# Design review of a nanobody against a Pseudonocardia EVE domain

The target was an EVE domain-containing protein from Pseudonocardia, possibly a single domain of it. All structures and binding outcomes described here were computed, not measured.

Target sequence: MTSGRWVWTSRPGAEAELGIGERSWCCSPATRAGDVGVVYRSRERKDVSHLVAVRSDADLTGDRPACLVRVVARFPEPLPLARMRADPVLQLWPALRACFVQRCSPVPDAVWARLCELLPIDALDDE

Starting nanobody: EVQLVESGGGLVQAGGSLRLSCVASGITVENRILAWYRQPPGNERDWVATITSRGTEYADSVKGRFTVSRDNAKNTLYLQMNSLEPEDTATYYCWDLRNAIWGQGTLVTVSS

Residues are numbered sequentially along each chain, not by an antibody scheme. The starting design laid CDR3 across the target's strands at V36 and L51, reaching its N-terminus and the helix bearing W112 and C116. CDR2 met the target's R55, R70 and acidic C-terminal tail. The binder's framework residues Y37, W47 and W102 lay against target A33, G34, R55 and M1. Each variant was built on and compared with the best design so far, called the template.

## CDR3 on the strands

The first variant was L97->F/N99->Y. Binder L97 had rested on target L51, and N99 had made a backbone hydrogen bond to target R5. The pair was predicted to bind much more weakly. No reliable pose emerged, and neither substitution could be blamed individually.

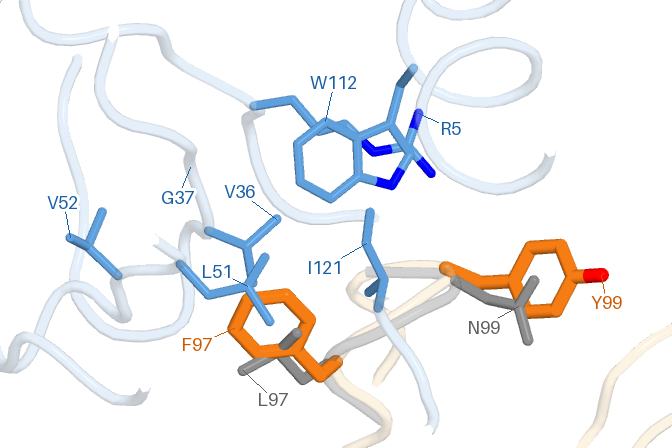
L97->F/N99->Y near target R5, V36 and L51, with old side chains gray, new ones orange and target residues blue. In every panel, a dashed line is a polar contact in that particular model; some don't hold up in repeat predictions, and the text doesn't count them.

## CDR2 at the arginines and the tail

E57->D shortened a CDR2 residue that formed salt bridges with target R55 and R70. This was expected to hurt badly, and the placement became uncertain. Aspartate keeps the charge but is one methylene shorter, so it may have been unable to reach both arginines.

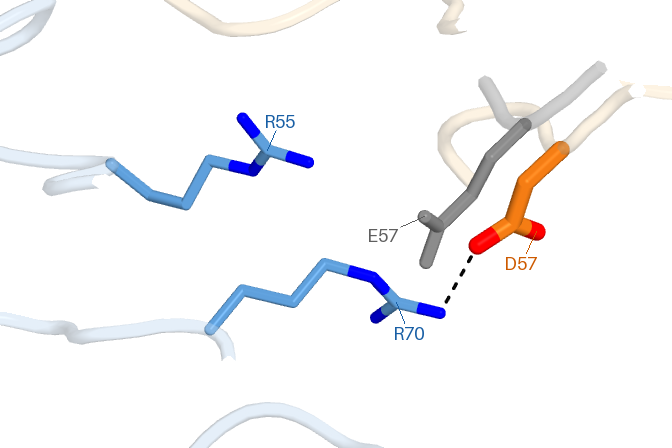
E57->D with target R55 and R70.

Binder R54 hydrogen-bonded to the backbone of target V72 and L124 and lay against E127. With R54->Y, predicted binding fell sharply and no dependable pose remained. A rigid, neutral ring probably could not replace arginine's flexible hydrogen-bond donors beside an acidic tail.

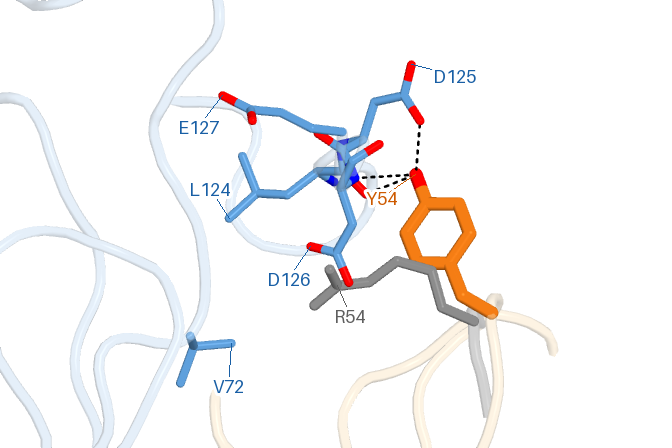
R54->Y with target V72, L124 and E127.

S53->E/R54->H replaced that arginine along with its neighbour, a serine hydrogen-bonded to target D125. The variant was predicted to bind more weakly. Both new residues only grazed the tail, although binder R32 gained contact with target D122. Lost hydrogen bonds and added negative charge were both plausible causes.

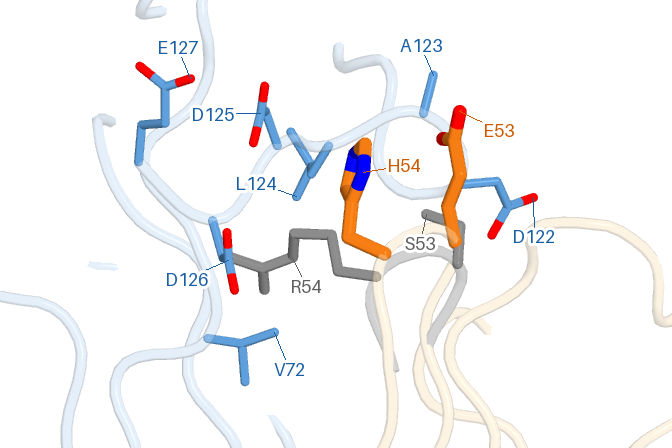
S53->E/R54->H with target V72 and the tail from D122 to E127.

## Across the CDR loops

In CDR3, W95->E/L97->W exchanged the leucine on target L51 and a tryptophan that covered target G34 and V36 and hydrogen-bonded to the G34 backbone. Much weaker binding was predicted, without a trustworthy pose. A charge on this nonpolar surface could be costly, as could the bulk at 97.

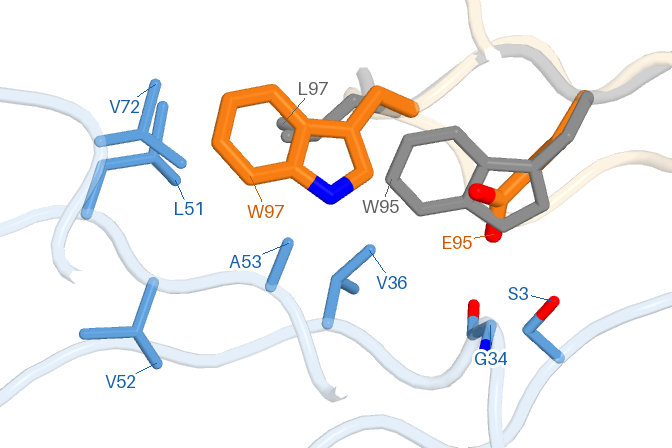
W95->E/L97->W laid onto the template's pose, with target G34, V36 and L51.

E57->Y/R98->M removed the glutamate paired with target R55 and R70, and a CDR3 arginine that touched target C116 and hydrogen-bonded through its backbone to W112. Together they were expected to hurt severely. The binder found no settled position, and the effects of losing each charge could not be separated.

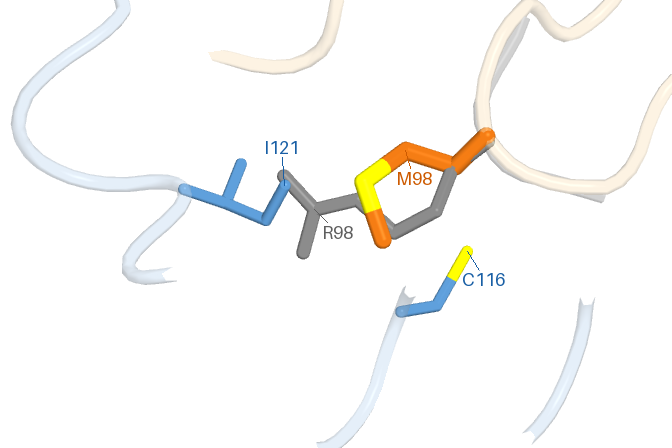
R98->M, from E57->Y/R98->M, laid onto the template's pose with target C116 and I121.

I33->E/R54->Y combined loss of the arginine's bonds to target V72 and L124 with replacement of a CDR1 isoleucine that brushed target L51 and V72. The prediction was again far weaker binding, with no firm pose. R54->Y had been damaging alone, so little could be learned about position 33.

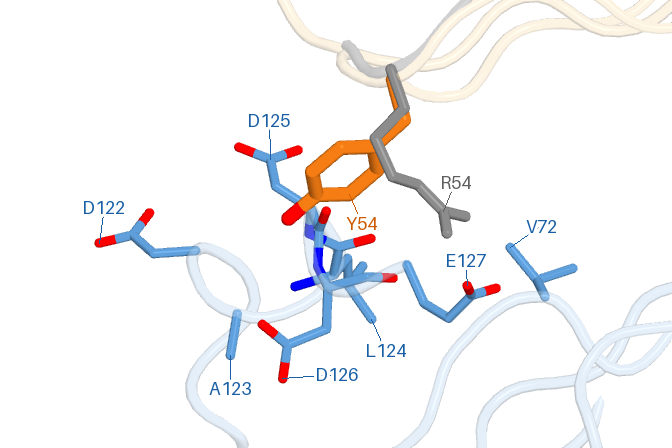
R54->Y, from I33->E/R54->Y, laid onto the template's pose with target V72, L124 and D125.

E57->Y was then tried alone, again replacing the partner of target R55 and R70. It was predicted to weaken binding greatly and gave no convincing pose. Tyrosine can stack against arginine, but that apparently did not make up for the salt bridges.

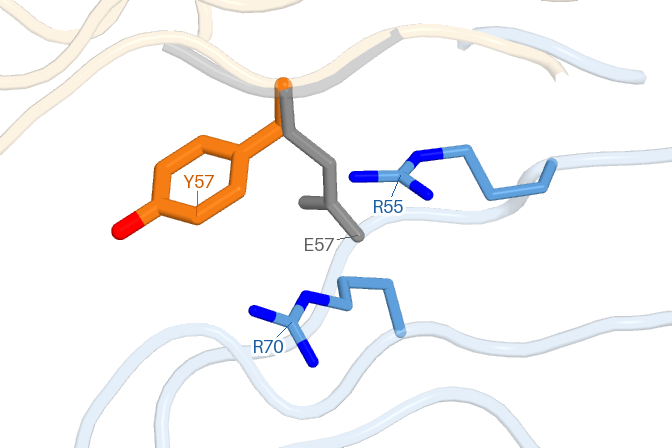
E57->Y laid onto the template's pose, with target R55 and R70.

## CDR3 between the helix and the N-terminus

R98->F put a ring where the binder's arginine had met target W112 and C116. This was expected to hurt, and the pose was uncertain. Since the hydrogen bond to W112 came from the main chain, the earlier contacts did not readily explain the loss.

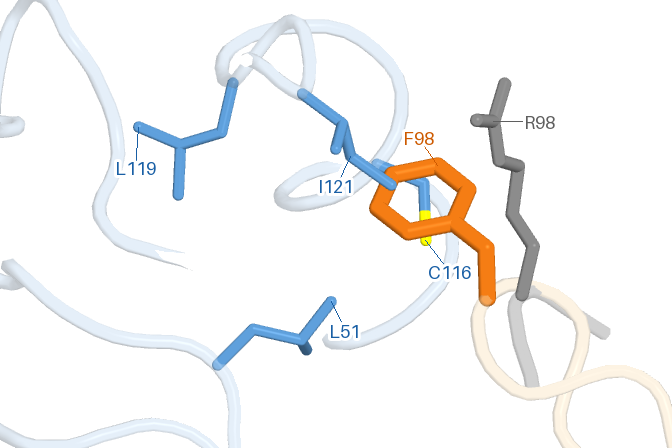
R98->F with target C116, L119 and I121.

E57->D/A100->V shortened the glutamate at target R55 and R70 and enlarged a CDR3 alanine. That alanine paired backbone to backbone with target S3 and sat against R5 and V36. Weaker binding was predicted. The drop was smaller than for E57->D alone, but neither variant had a reliable pose, so this was thin evidence for valine.

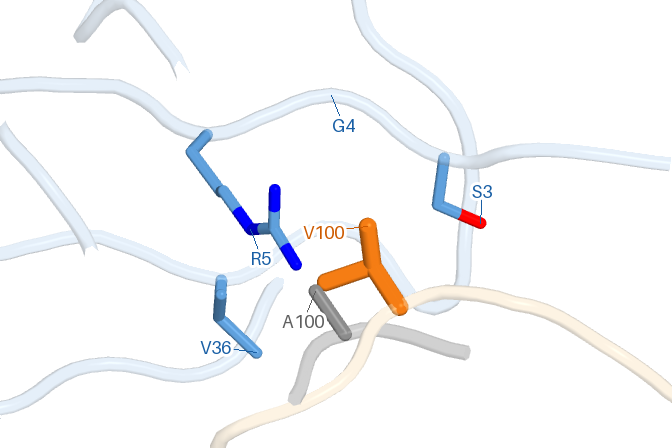
A100->V, from E57->D/A100->V, with target S3, R5 and V36.

R98->Y/A100->I altered both the binder's contact with target W112 and C116 and its pairing with target S3. This variant was predicted to bind far more weakly and could not be placed with confidence. Branched isoleucine may have crowded the backbone pairing, though an aromatic at 98 had already been unfavorable alone.

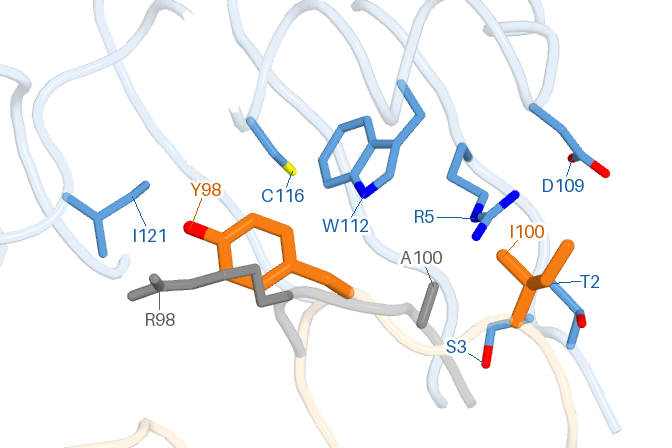
R98->Y/A100->I laid onto the template's pose, with target S3, R5, W112 and C116.

L97->Y changed only the binder leucine resting on target L51. A large loss of affinity was predicted, with no credible pose. One possibility was that the hydroxyl found no partner among the nonpolar side chains there.

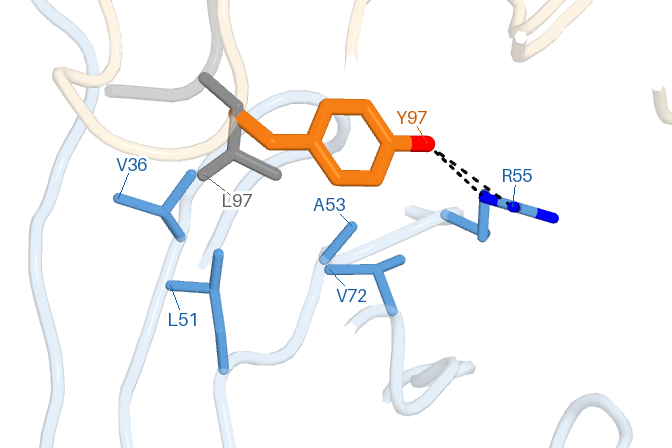
L97->Y with target V36, L51 and A53.

N99->A trimmed the CDR3 residue whose backbone bonded to target R5. The variant was predicted to bind much more tightly and became the template. A99 itself made no lasting contact, but binder T52 now met target L124, W95 met A53, and L97 met V36. Binder A100 left target V36, and W102 lost its hydrogen bond to S3. The benefit seemed indirect, perhaps because a small side chain let the loop settle differently.

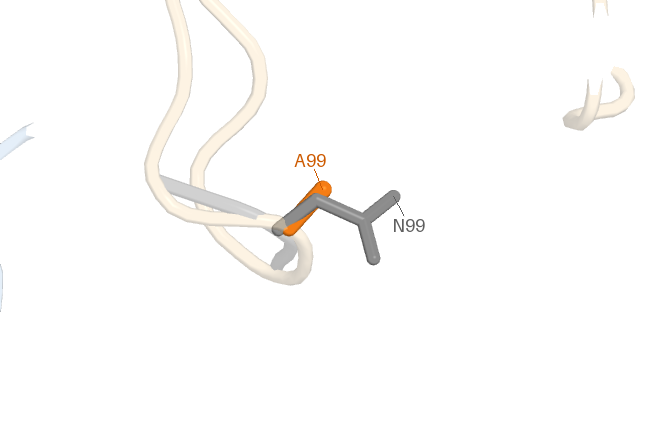
N99->A, with no target residue close enough to be drawn.

On that template, T52->D/L97->F replaced the CDR2 threonine on target L124 and the leucine on target V36 and L51. The pair was expected to help and was carried forward. F97 spread over target V36, L51, V52, A53 and W112, while D52 only skimmed V72 and L124. Binder S53 gained a bond to the target's L124 backbone, A99 a backbone bond to R5, and A100 contact with S3, while W95 left A53.

Better filling of the hydrophobic patch was a likely reason, though neither substitution was isolated. The first variant had also contained F97, so its outcome may have depended on the accompanying residues, including Y99.

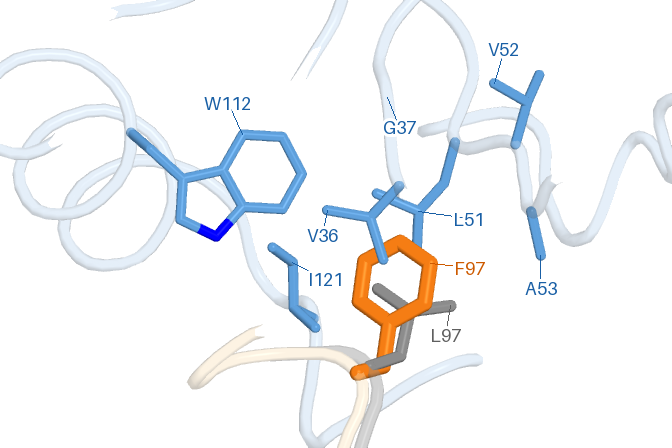
L97->F, from T52->D/L97->F, with target V36, L51, V52, A53 and W112.

## CDR2 and its neighbouring loops

E57->A removed the binder's carboxylate from target R55 and R70. Binding was predicted to weaken. A57 made no steady contact, and binder Y37 moved its hydrogen bond from the target's V54 backbone to R55. Together with the aspartate and tyrosine results, this suggested that both charge and reach mattered.

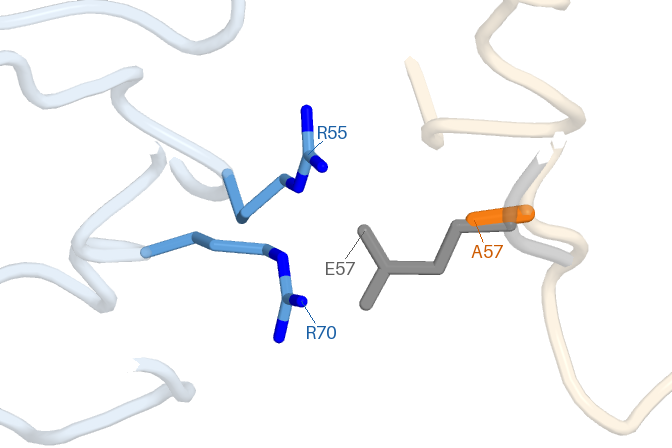
E57->A with target R55 and R70.

In this template, binder R54 bonded to the target's V72 backbone and lay along L124, D125 and D126. R54->L was expected to hurt greatly. Leucine kept the tail contacts but lost the hydrogen bond, implying that packing could not stand in for arginine's donor groups or positive charge.

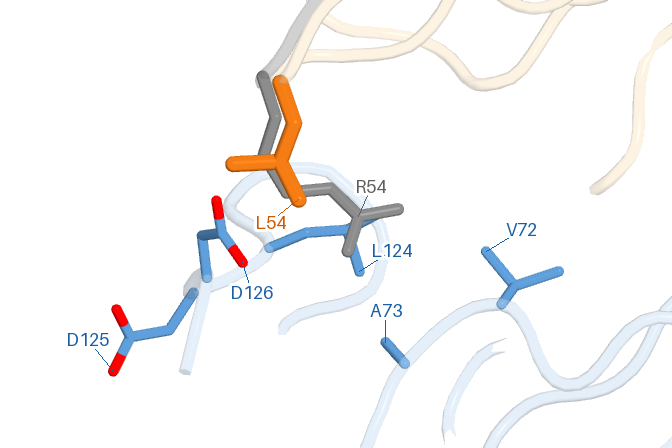
R54->L with target V72, L124, D125 and D126.

S53->L/F97->W replaced the serine bonded to the target's L124 backbone and the phenylalanine on the patch around target L51. The result was much weaker predicted binding. L53 touched target D125 without a hydrogen bond, while W97 kept L51 and W112 and reached I121 but left V36, V52 and A53. Binder I33 and R54 lost target L124, and W102 lost A33, although R32 packed on D122 and R45 bonded to the A33 backbone. The indole may have been too large, or the lost bond at 53 may have loosened the tail.

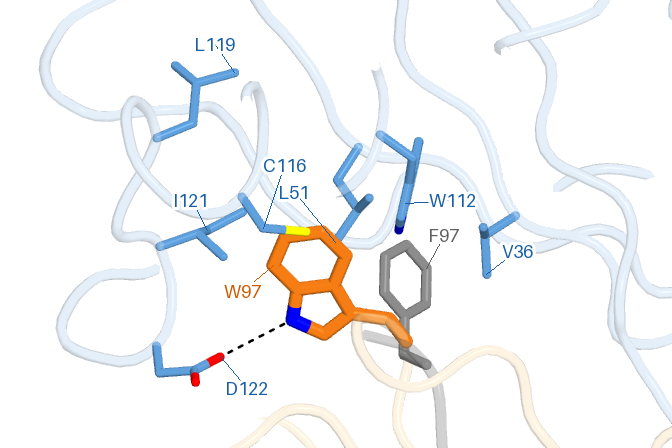
F97->W, from S53->L/F97->W, with target V36, L51, W112 and I121.

R32->G/D52->G stripped a CDR1 arginine salt-bridged to target D122 and the aspartate lying near target V72 and L124. This was predicted to weaken binding sharply, leaving the pose unresolved. Besides removing the salt bridge, the glycines may have made both loops too flexible.

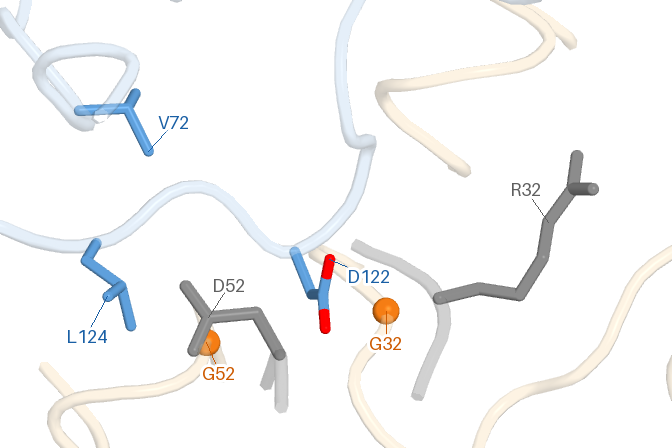
R32->G/D52->G with target V72, D122 and L124.

L34->T/S53->N changed a CDR1 leucine with no steady target contact and the serine bonded to the target's L124 backbone. The variant was predicted to bind more tightly and became the template. N53 kept that bond and added packing on target A123 and L124, while T34 stayed off the target. The binder's R32 salt bridge to D122 and A99 bond to R5 were lost. Asparagine's closer fit to the tail may have helped, but an indirect effect of T34 could not be excluded.

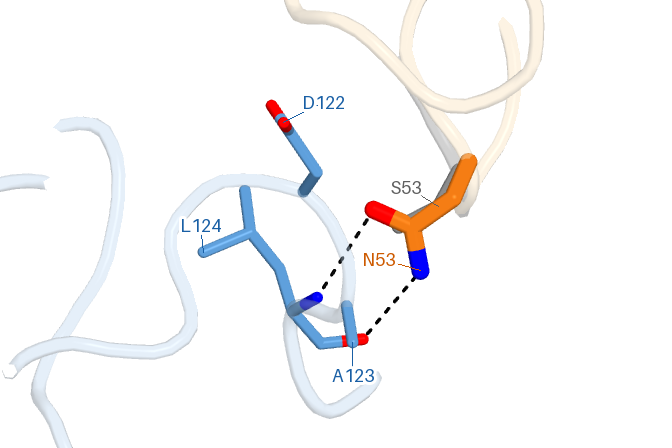
S53->N, from L34->T/S53->N, with target D122, A123 and L124.

## The interface as a whole

The best design overall carried L34->T/T52->D/S53->N/L97->F/N99->A. It was predicted to bind far more tightly than the starting nanobody, with a confidently modelled interface in which binder R98 also formed a salt bridge to target D122.

Final nanobody: EVQLVESGGGLVQAGGSLRLSCVASGITVENRITAWYRQPPGNERDWVATIDNRGTEYADSVKGRFTVSRDNAKNTLYLQMNSLEPEDTATYYCWDFRAAIWGQGTLVTVSS

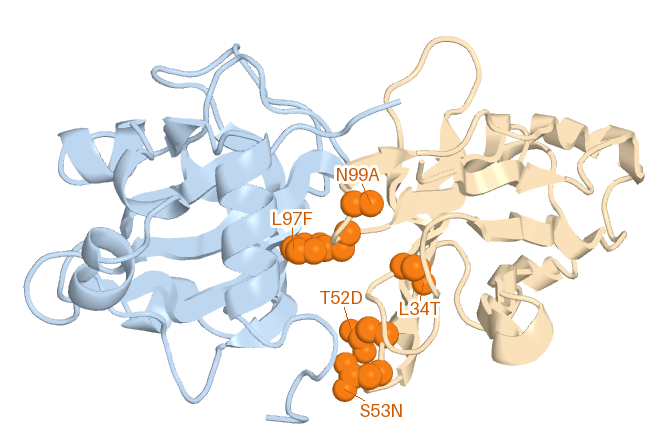
The whole final complex, with the target pale blue, the binder pale orange and side chains differing from the start as orange spheres.

The predictions favored a hydrophobic centre with specific polar contacts around it. Binder F97 covered the target patch of V36, L51, V52, A53, W112 and I121, with W95 alongside on G34 and V36. Alanine at binder position 99 gave the clearest single gain, and A100 preserved the backbone pairing with target S3. Framework Y37, W47 and W102 stayed in contact but were never varied.

Around that centre, the models preferred glutamate at binder 57 for target R55 and R70, arginine at 54 for the V72 backbone and acidic tail, and arginine at 98 beside the helix and D122. Position 53 suited a small, neutral hydrogen-bonding side chain facing target L124.

The predictions argued against shortening or neutralizing binder E57, replacing R54 or R98, and placing tyrosine at 97. Tryptophan at 97, bulk at 99 or 100, glutamate at 33, 53 or 95, leucine at 53, and glycine at 32 and 52 also appeared in weaker predicted binders, but only in combinations, so those cautions were less certain.